Student: The target is a response regulator from Telluribacter, possibly just one domain of it.

Target sequence: MIKNCLLIDDDIEDNFLFASALQEVAPSMVLDIEDSSVRALKRLQQDHQYCPELIFLDLNMPVLDGKECLVELRKIERFKKVPIIIYSTSSYKKDIVETEQLGSSGYIIKPSGYKEIVAKLREALYSFSGTDTKNTMDAGSI

Starting binder: MTALEEAVERFFRKYGLSERSREPVREQARKSPRDARIAYLHFVAIAANRGRGVRIDPAAIARA

Co-folded model of the target and the binder:
């Protein structure tokens, strides 16, 4: 079972929405957020003890965009097989195809609504867990 | 959680955040006061750590 993931995204509102949705879907998961792709890449290159098991990566970021970041992440040996899911507002077919060719493991077009974000994350976590993320997905909330 | 909702509103107004960013707190509040508080703490942690990165650890937040 995946216990931690990393989100690389420079937008504070998207980061908040993502964190909230993830807590709903996988309440035990540790989430790291890096709002700078440059800082994220430096950390992953330098801190060999830091091993996120799943990475969500935005495409539209300043300085080092998501495609450039993806290329650099796949050069790091310990991340050659770690799932990297693109999480972007872009619905351009070119972006979807190109990121797959660069080594992405999936592509989620950022939904506009919170409940849809929850649904997309649930699907993504199910796909990478090898089995149901939770067998009883009743929220259990009172 | 009226007091929590007031804190969220003050914070969102301070940072000029959109209505969609309020929805997670509202949704979690429908489940329980604890879940609403956790959503608020997530937002505070993210905003307070702009430019530095942040770790959201459910075990650590549960103790707060």
């Amino acid at each position: 079972m995946i216990k931690n993931c990393l989100l690389i995204d420079d937008d504070i509102e998207d980061n908040f929405l993502f964190a909230s949705a993830l807590q709903e879907v996988a309440p035990s998961m540790v989430l790291d957020i890096e709002d700078s792709s440059v800082r994220a890449l430096k950390r992953l290159q330098q801190d060999h003890q830091y091993c996120p098991e799943l990475i969500f990566l935005d495409l539209n970021m300043p300085v080092l965009d998501g495609k450039e970041c993806l290329v650099e992440l796949r050069k790091i040996e310990r991340f050659k097989k770690v799932p990297i899911i693109i999480y972007s507002t872009s619905s351009y077919k070119k972006d979807i195809v190109e990121t797959e060719q660069l080594g992405s493991s999936g592509y989620i077009i950022k939904p506009s609504g919170y409940k849809e974000i929850v649904a997309k994350l649930r699907e993504a976590l199910y796909s990478f867990s090898g089995t149901d993320t939770k067998n009883t997905m009743d929220a259990g909330s009172i | 959680m009226t007091a929590l909702e007031e804190a969220v509103e003050r914070f969102f107004r301070k940072y000029g955040l959109s209505e969609r960013s309020r929805e997670p707190v509202r949704e979690q509040a429908r489940k329980s006061p604890r879940d609403a508080r956790i959503a608020y703490l997530h937002f505070v942690a993210i905003a307070a750590n702009r430019g530095r990165g942040v770790r959201i650890d459910p075990a650590a937040i549960a103790r707060a």

All structures and binding outcomes here are computed predictions rather than measurements.

What happens with V54I and R55A in the binder's strand?

Tutor: Predicted binding is far weaker, with no reliable placement on the target. In the starting binder, V54 pairs its backbone with target I33, while R55 forms a salt bridge with target D32. Alanine cannot supply that charge, a plausible cost, though either mutation could be responsible.

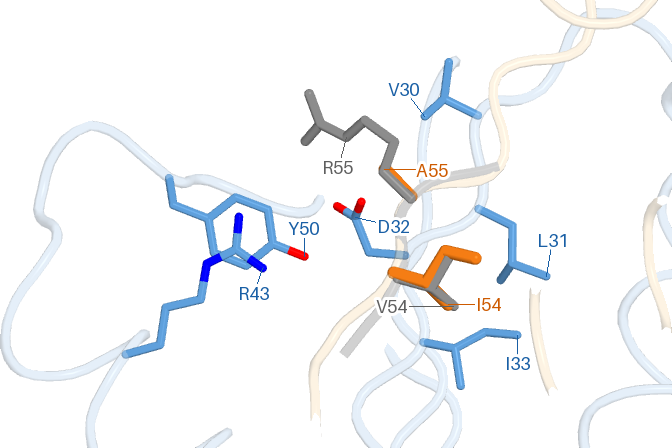
R55A and V54I near target V30, D32 and I33, with old side chains gray, new ones orange and target residues blue. Each close-up shows one of several predicted models, with close polar atoms joined by dashes; the text goes by what most predictions agree on, which may be fewer bonds.

Student: What about I46N with I56M?

Tutor: This variant is also a far poorer predicted binder, and its position is uncertain. I46, in helix 3, rests against target N15, F16 and I33; I56, in the strand, pairs with target L31. Polar asparagine probably suits the largely greasy surface under position 46 badly.

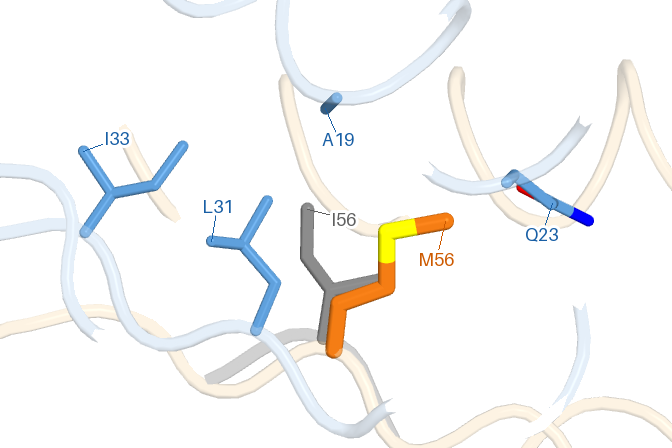
I56M beside target A19, Q23, L31 and I33.

Student: And P24F in helix 2, with F43L in helix 3?

Tutor: The pair is predicted to bind more tightly and becomes the baseline. F24 keeps proline's contacts with target L17, S20 and Y114 and adds F16, which L43 still touches. The binder's V25, A39 and H42 now reach target F16 too. Closer packing around that ring may explain the gain, though the two mutations share the credit.

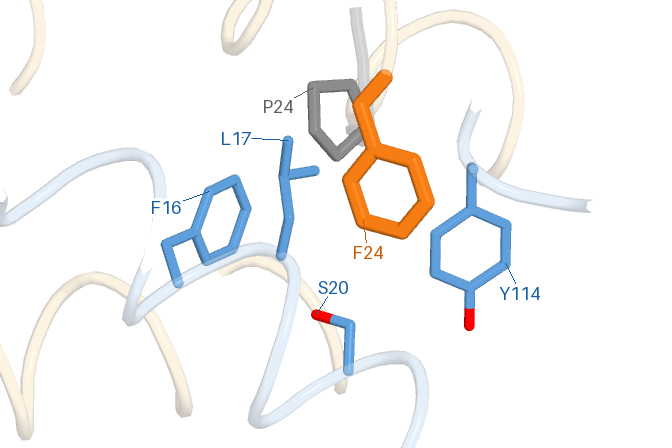
P24F among target F16, L17, S20 and Y114, with the old binder laid onto the new pose.

Student: How does R52V with I56A fare?

Tutor: The modelled interface deteriorates sharply, leaving no trustworthy arrangement. The binder's loop residue R52 only grazes target D35 and R39, and I56 bonds to target L31 through its backbone. Alanine could still make that bond, so these contacts do not explain the loss.

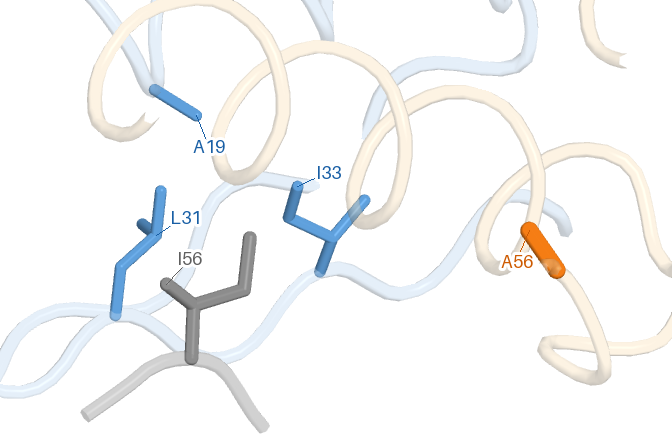
I56A near target A19, L31 and I33, with the variant laid onto the earlier design's pose.

Student: What do F24W and I56V do?

Tutor: They are expected to reduce affinity greatly, and the binder finds no convincing position. Tryptophan may be too bulky for the space F24 fills between target F16, L17 and Y114. However, the strand's I56 is shortened at the same time.

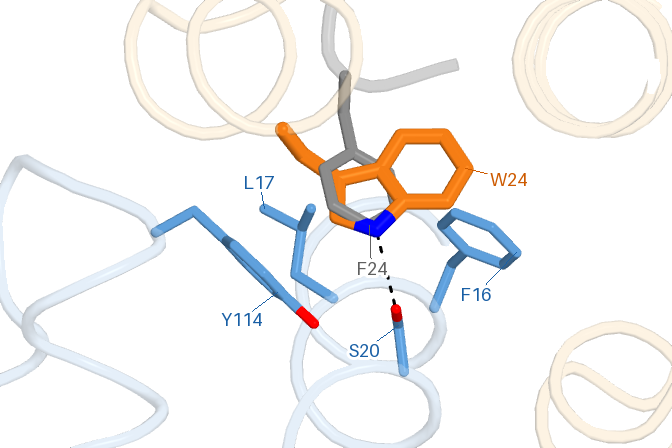
F24W among target F16, L17, S20 and Y114.

Student: Suppose we combine F24L and I46Y.

Tutor: Predicted binding is much weaker, again without a dependable model of the complex. Both binder positions contact target F16 in the baseline. Leucine removes a ring on one side, while tyrosine may crowd the site where I46 also meets target I12, N15 and I33.

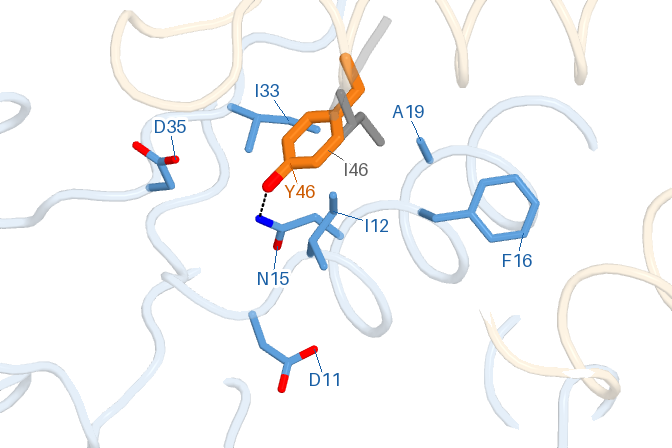
I46Y near target I12, N15, F16 and I33.

Student: What about H42T alone, in helix 3?

Tutor: It is a better predicted binder, and we carry it forward. Like histidine, threonine touches target F16 and hydrogen-bonds to target Q23, though it gives up contact with A19. The binder's P58 now reaches Q23 as well. Perhaps the smaller side chain lets the helix sit more comfortably while retaining the polar bond.

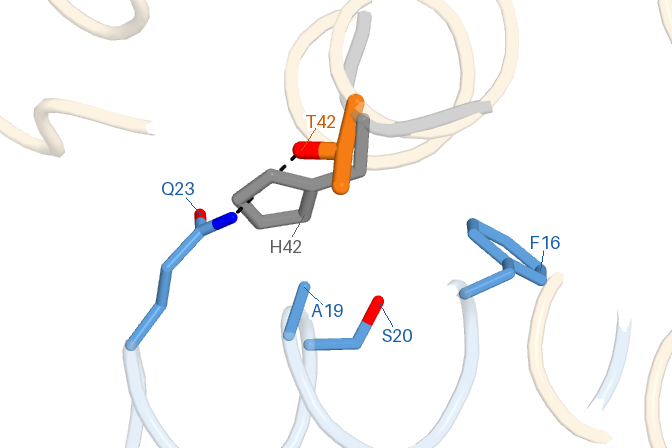
H42T beside target F16, A19, S20 and Q23.

Student: And T42V at that same position?

Tutor: That variant is predicted to bind more weakly, so T42 stays. Valine has nearly threonine's shape and still meets target F16, but without a hydroxyl it loses the bond to target Q23. This suggests that compact size is not enough and the hydrogen bond matters.

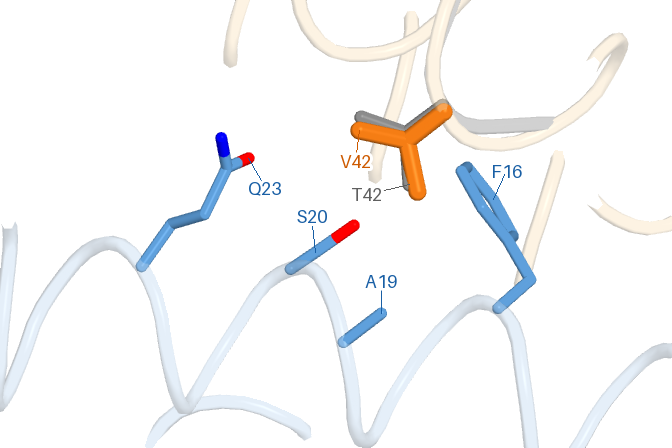
T42V beside target F16, A19, S20 and Q23.

Student: How about S21E in helix 2, with R55T?

Tutor: The result is a much poorer predicted binder whose docking is unresolved. S21 hydrogen-bonds to target E13, so glutamate there would bring two negative charges together. Threonine also removes R55's salt bridge with target D32. Either could hurt.

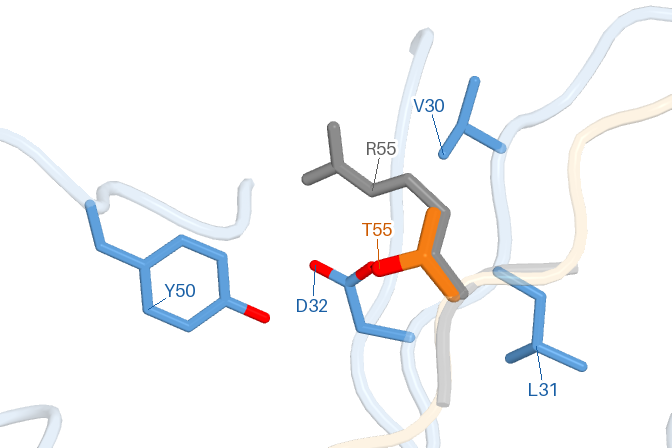
R55T near target V30, L31, D32 and Y50.

Student: What comes of S18N with F24I?

Tutor: Predicted binding is weaker. N18, in the loop before helix 2, keeps serine's hydrogen bonds to target E13. I24 still contacts target F16, L17 and Y114 but no longer reaches S20. That makes the missing ring the likelier cause, though it is not isolated.

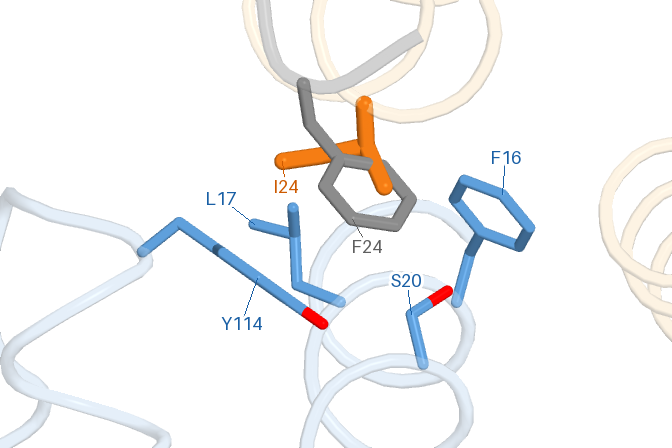
F24I among target F16, L17, S20 and Y114.

Student: And L43P with I46L, both in helix 3?

Tutor: The modelled interface deteriorates greatly. P43 still touches target F16, but proline lacks the backbone hydrogen a helix needs and may distort it. L46 loses contact with target I33, suggesting that even an isomer of isoleucine fits differently.

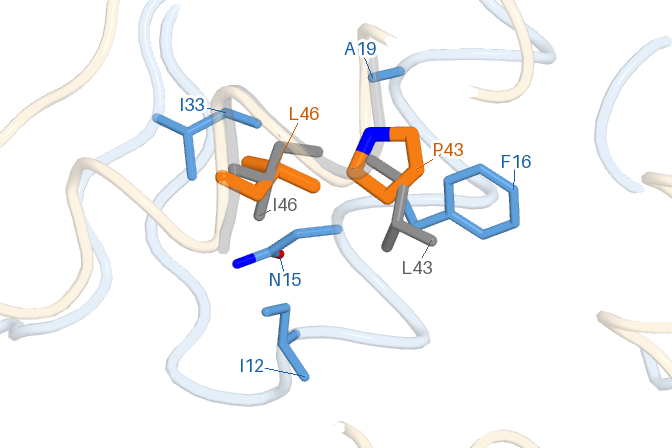
I46L and L43P near target I12, N15, F16 and I33.

Student: What if F24L comes with I61Q in helix 4?

Tutor: This pair is expected to reduce affinity. Q61 forms a hydrogen bond with target Q23, which isoleucine only brushed. But L24, like I24, misses target S20, and the binder's R20 loses contact with target L17. The new bond apparently cannot make up for the lost packing.

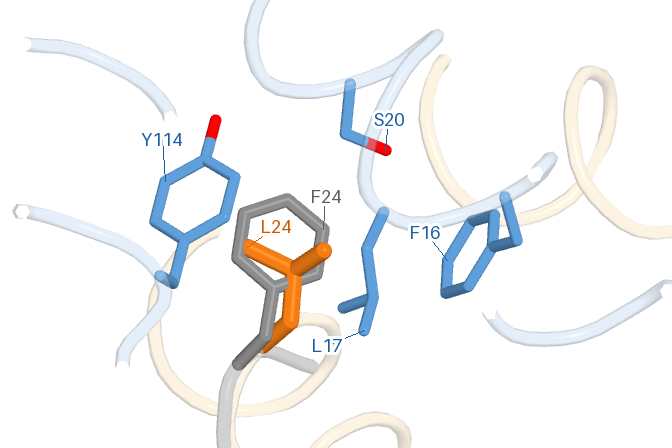
F24L among target F16, L17, S20 and Y114.

Student: What does A39Q do in helix 3?

Tutor: It is predicted to bind more weakly. Alanine hardly meets target F16, whereas glutamine reaches target S20 and hydrogen-bonds to its backbone. Meanwhile the binder's L17 and the backbone of its S18 lose contact with target E13. The longer side chain may nudge the binder out of place, trading established contacts for new ones.

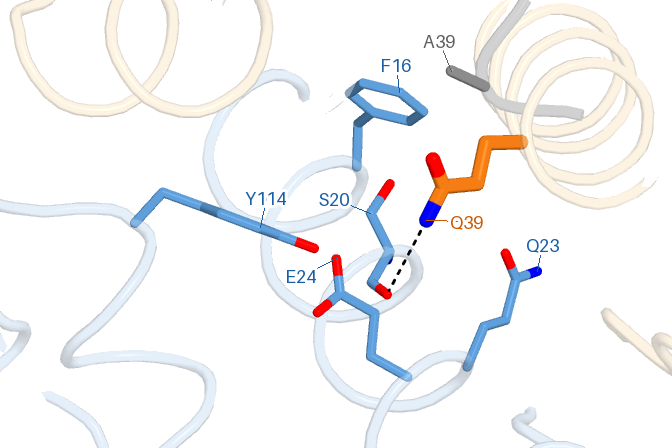
A39Q near target F16, S20, Q23 and E24.

Student: How do S21Q and A47W turn out?

Tutor: Predicted binding is far weaker. Q21 still touches target F16 but loses serine's hydrogen bond to target E13, and the backbone bond from the binder's S18 goes too. W47, in helix 3, only skims target I12, as alanine did. I suspect the disrupted bonding around E13, though tryptophan's bulk could contribute.

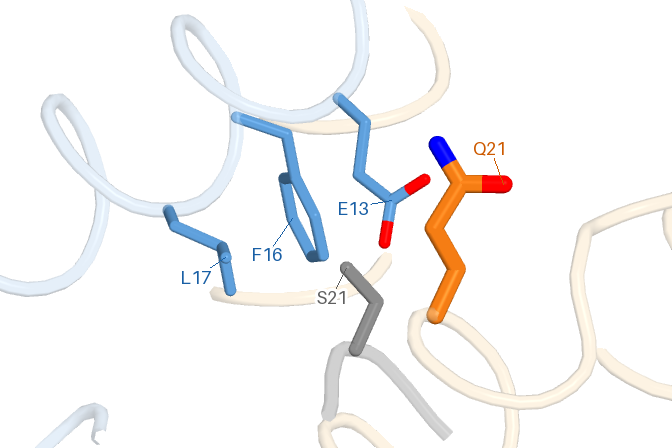
S21Q beside target E13, F16 and L17.

Student: And I46M by itself?

Tutor: It is expected to reduce affinity sharply. Methionine keeps target N15, F16 and I33 but loses I12, and the binder's S21 and V25 come away from F16. Since methionine is also hydrophobic, this site appears to need isoleucine's particular branched shape. That fits the losses with asparagine, tyrosine and leucine too.

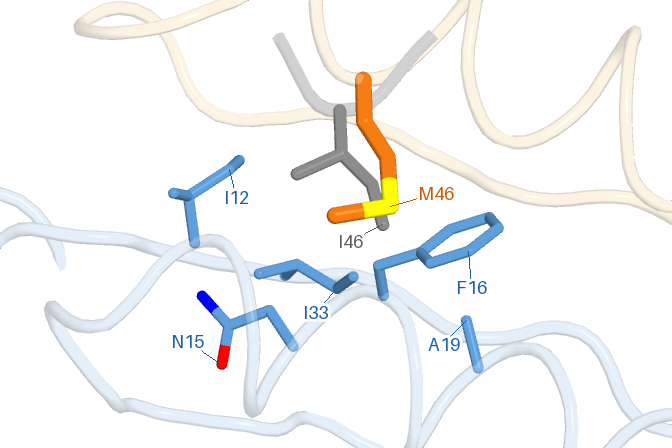
I46M among target I12, N15, F16, A19 and I33.

Student: What about L43Y with A59E?

Tutor: The modelled interface improves, making this the new baseline. Leucine contacted target F16, while tyrosine spans both F16 and I12. Position 59, in helix 4, has no lasting target contact before or after. The broader ring is the likelier source of the gain, though an indirect effect of E59 remains possible.

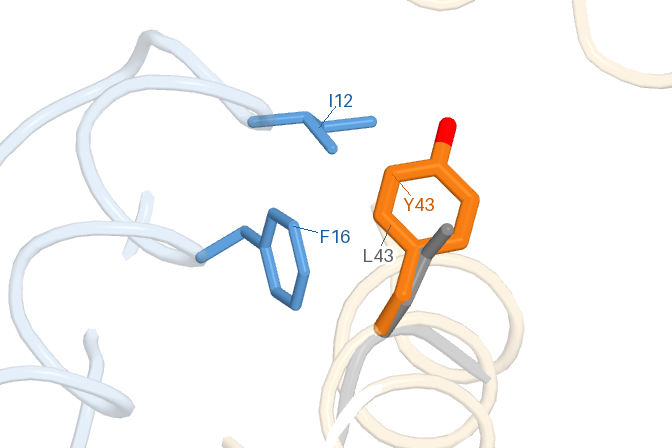
L43Y beside target I12 and F16.

Student: Does V54M in the strand change anything?

Tutor: Predicted binding is about the same, so we keep valine. Methionine preserves both the backbone pairing and the packing with target I33. The binder's I56 gains contact with target L31, while T42 loses its bond to target Q23, and these changes may offset each other.

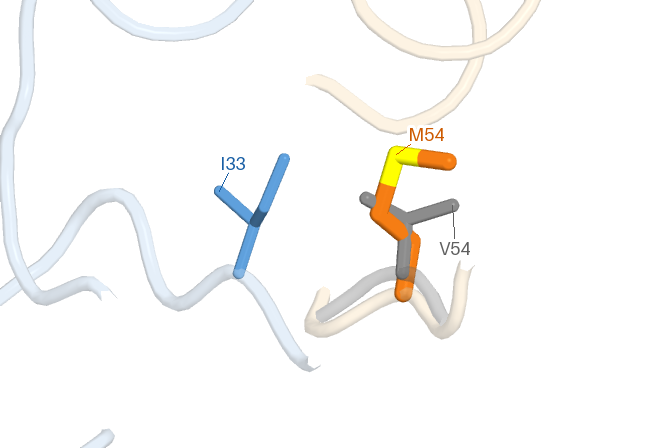
V54M beside target I33.

Student: And Y43E?

Tutor: That variant is predicted to bind far more weakly. Glutamate still touches target F16 but loses I12, and the binder's T42 also parts from F16. Placing a charge against these nonpolar residues is probably costly, because they cannot replace the water it sheds.

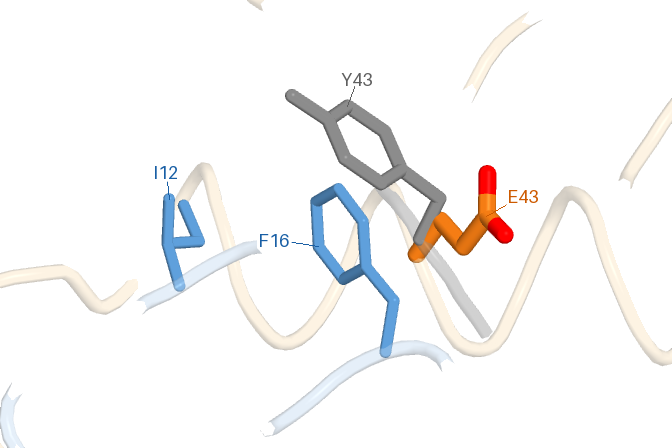
Y43E beside target I12 and F16.

Student: What happens with A47N and V54A?

Tutor: Together they are expected to enhance affinity, and both are kept. N47 rests against target I12, which alanine did not consistently reach. A54 gives up valine's packing on target I33 but retains the backbone pairing. The added contact may help, and the backbone seems to be what counts at position 54, but neither mutation is assessed alone.

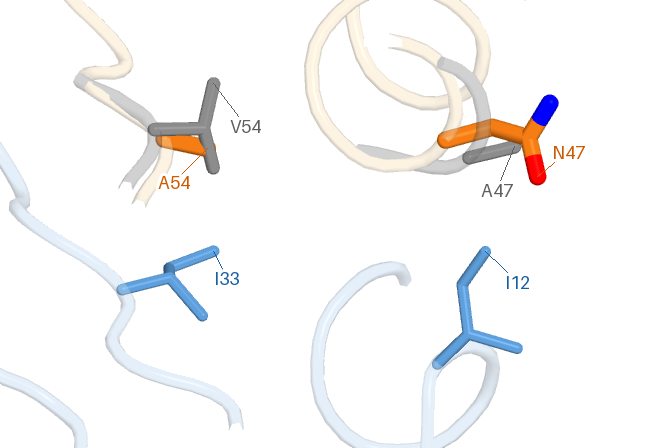
V54A and A47N near target I12 and I33.

Student: Which design is best overall?

Tutor: That last variant, which carries P24F, H42T, F43Y, A47N, V54A and A59E relative to the start. It is predicted to bind far more tightly than the starting binder, and its interface is modelled with confidence.

Final binder: MTALEEAVERFFRKYGLSERSREFVREQARKSPRDARIAYLTYVAINANRGRGARIDPEAIARA

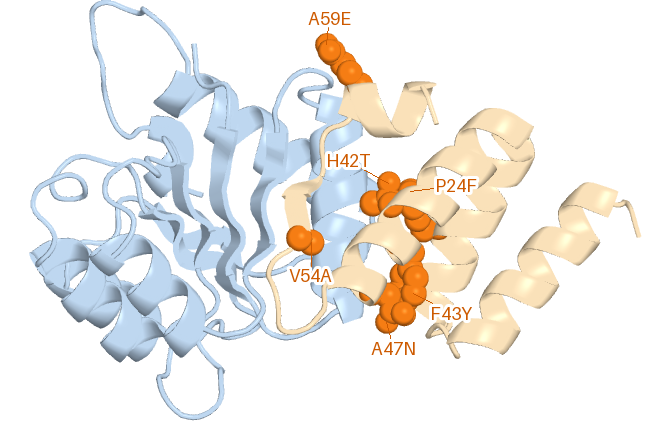
The whole final complex, with the target pale blue, the binder pale orange and side chains that differ from the start as orange spheres.

Student: So what does this target want from a binder?

Tutor: The predictions favor close nonpolar packing around target F16 and I12. On the binder, that means phenylalanine at 24, tyrosine at 43 and isoleucine at 46, supported by V25 and N47.

They also favor compact polar residues beside that core: S18 and S21 bonding to target E13, and T42 to target Q23. The binder's R20 and R55 form salt bridges with target D14 and D32. Its strand pairs with target I33 and L31 through positions 54 and 56. Position 54 tolerates alanine, valine or methionine, whereas every variant that replaces R55 or I56 fares badly, always alongside another mutation.

The predictions argue against a negative charge at 43, losing the hydroxyl at 42, glutamine at 39 and replacing I46. With less certainty, they also disfavor longer side chains at 21, other hydrophobic residues in place of F24, and proline within helix 3.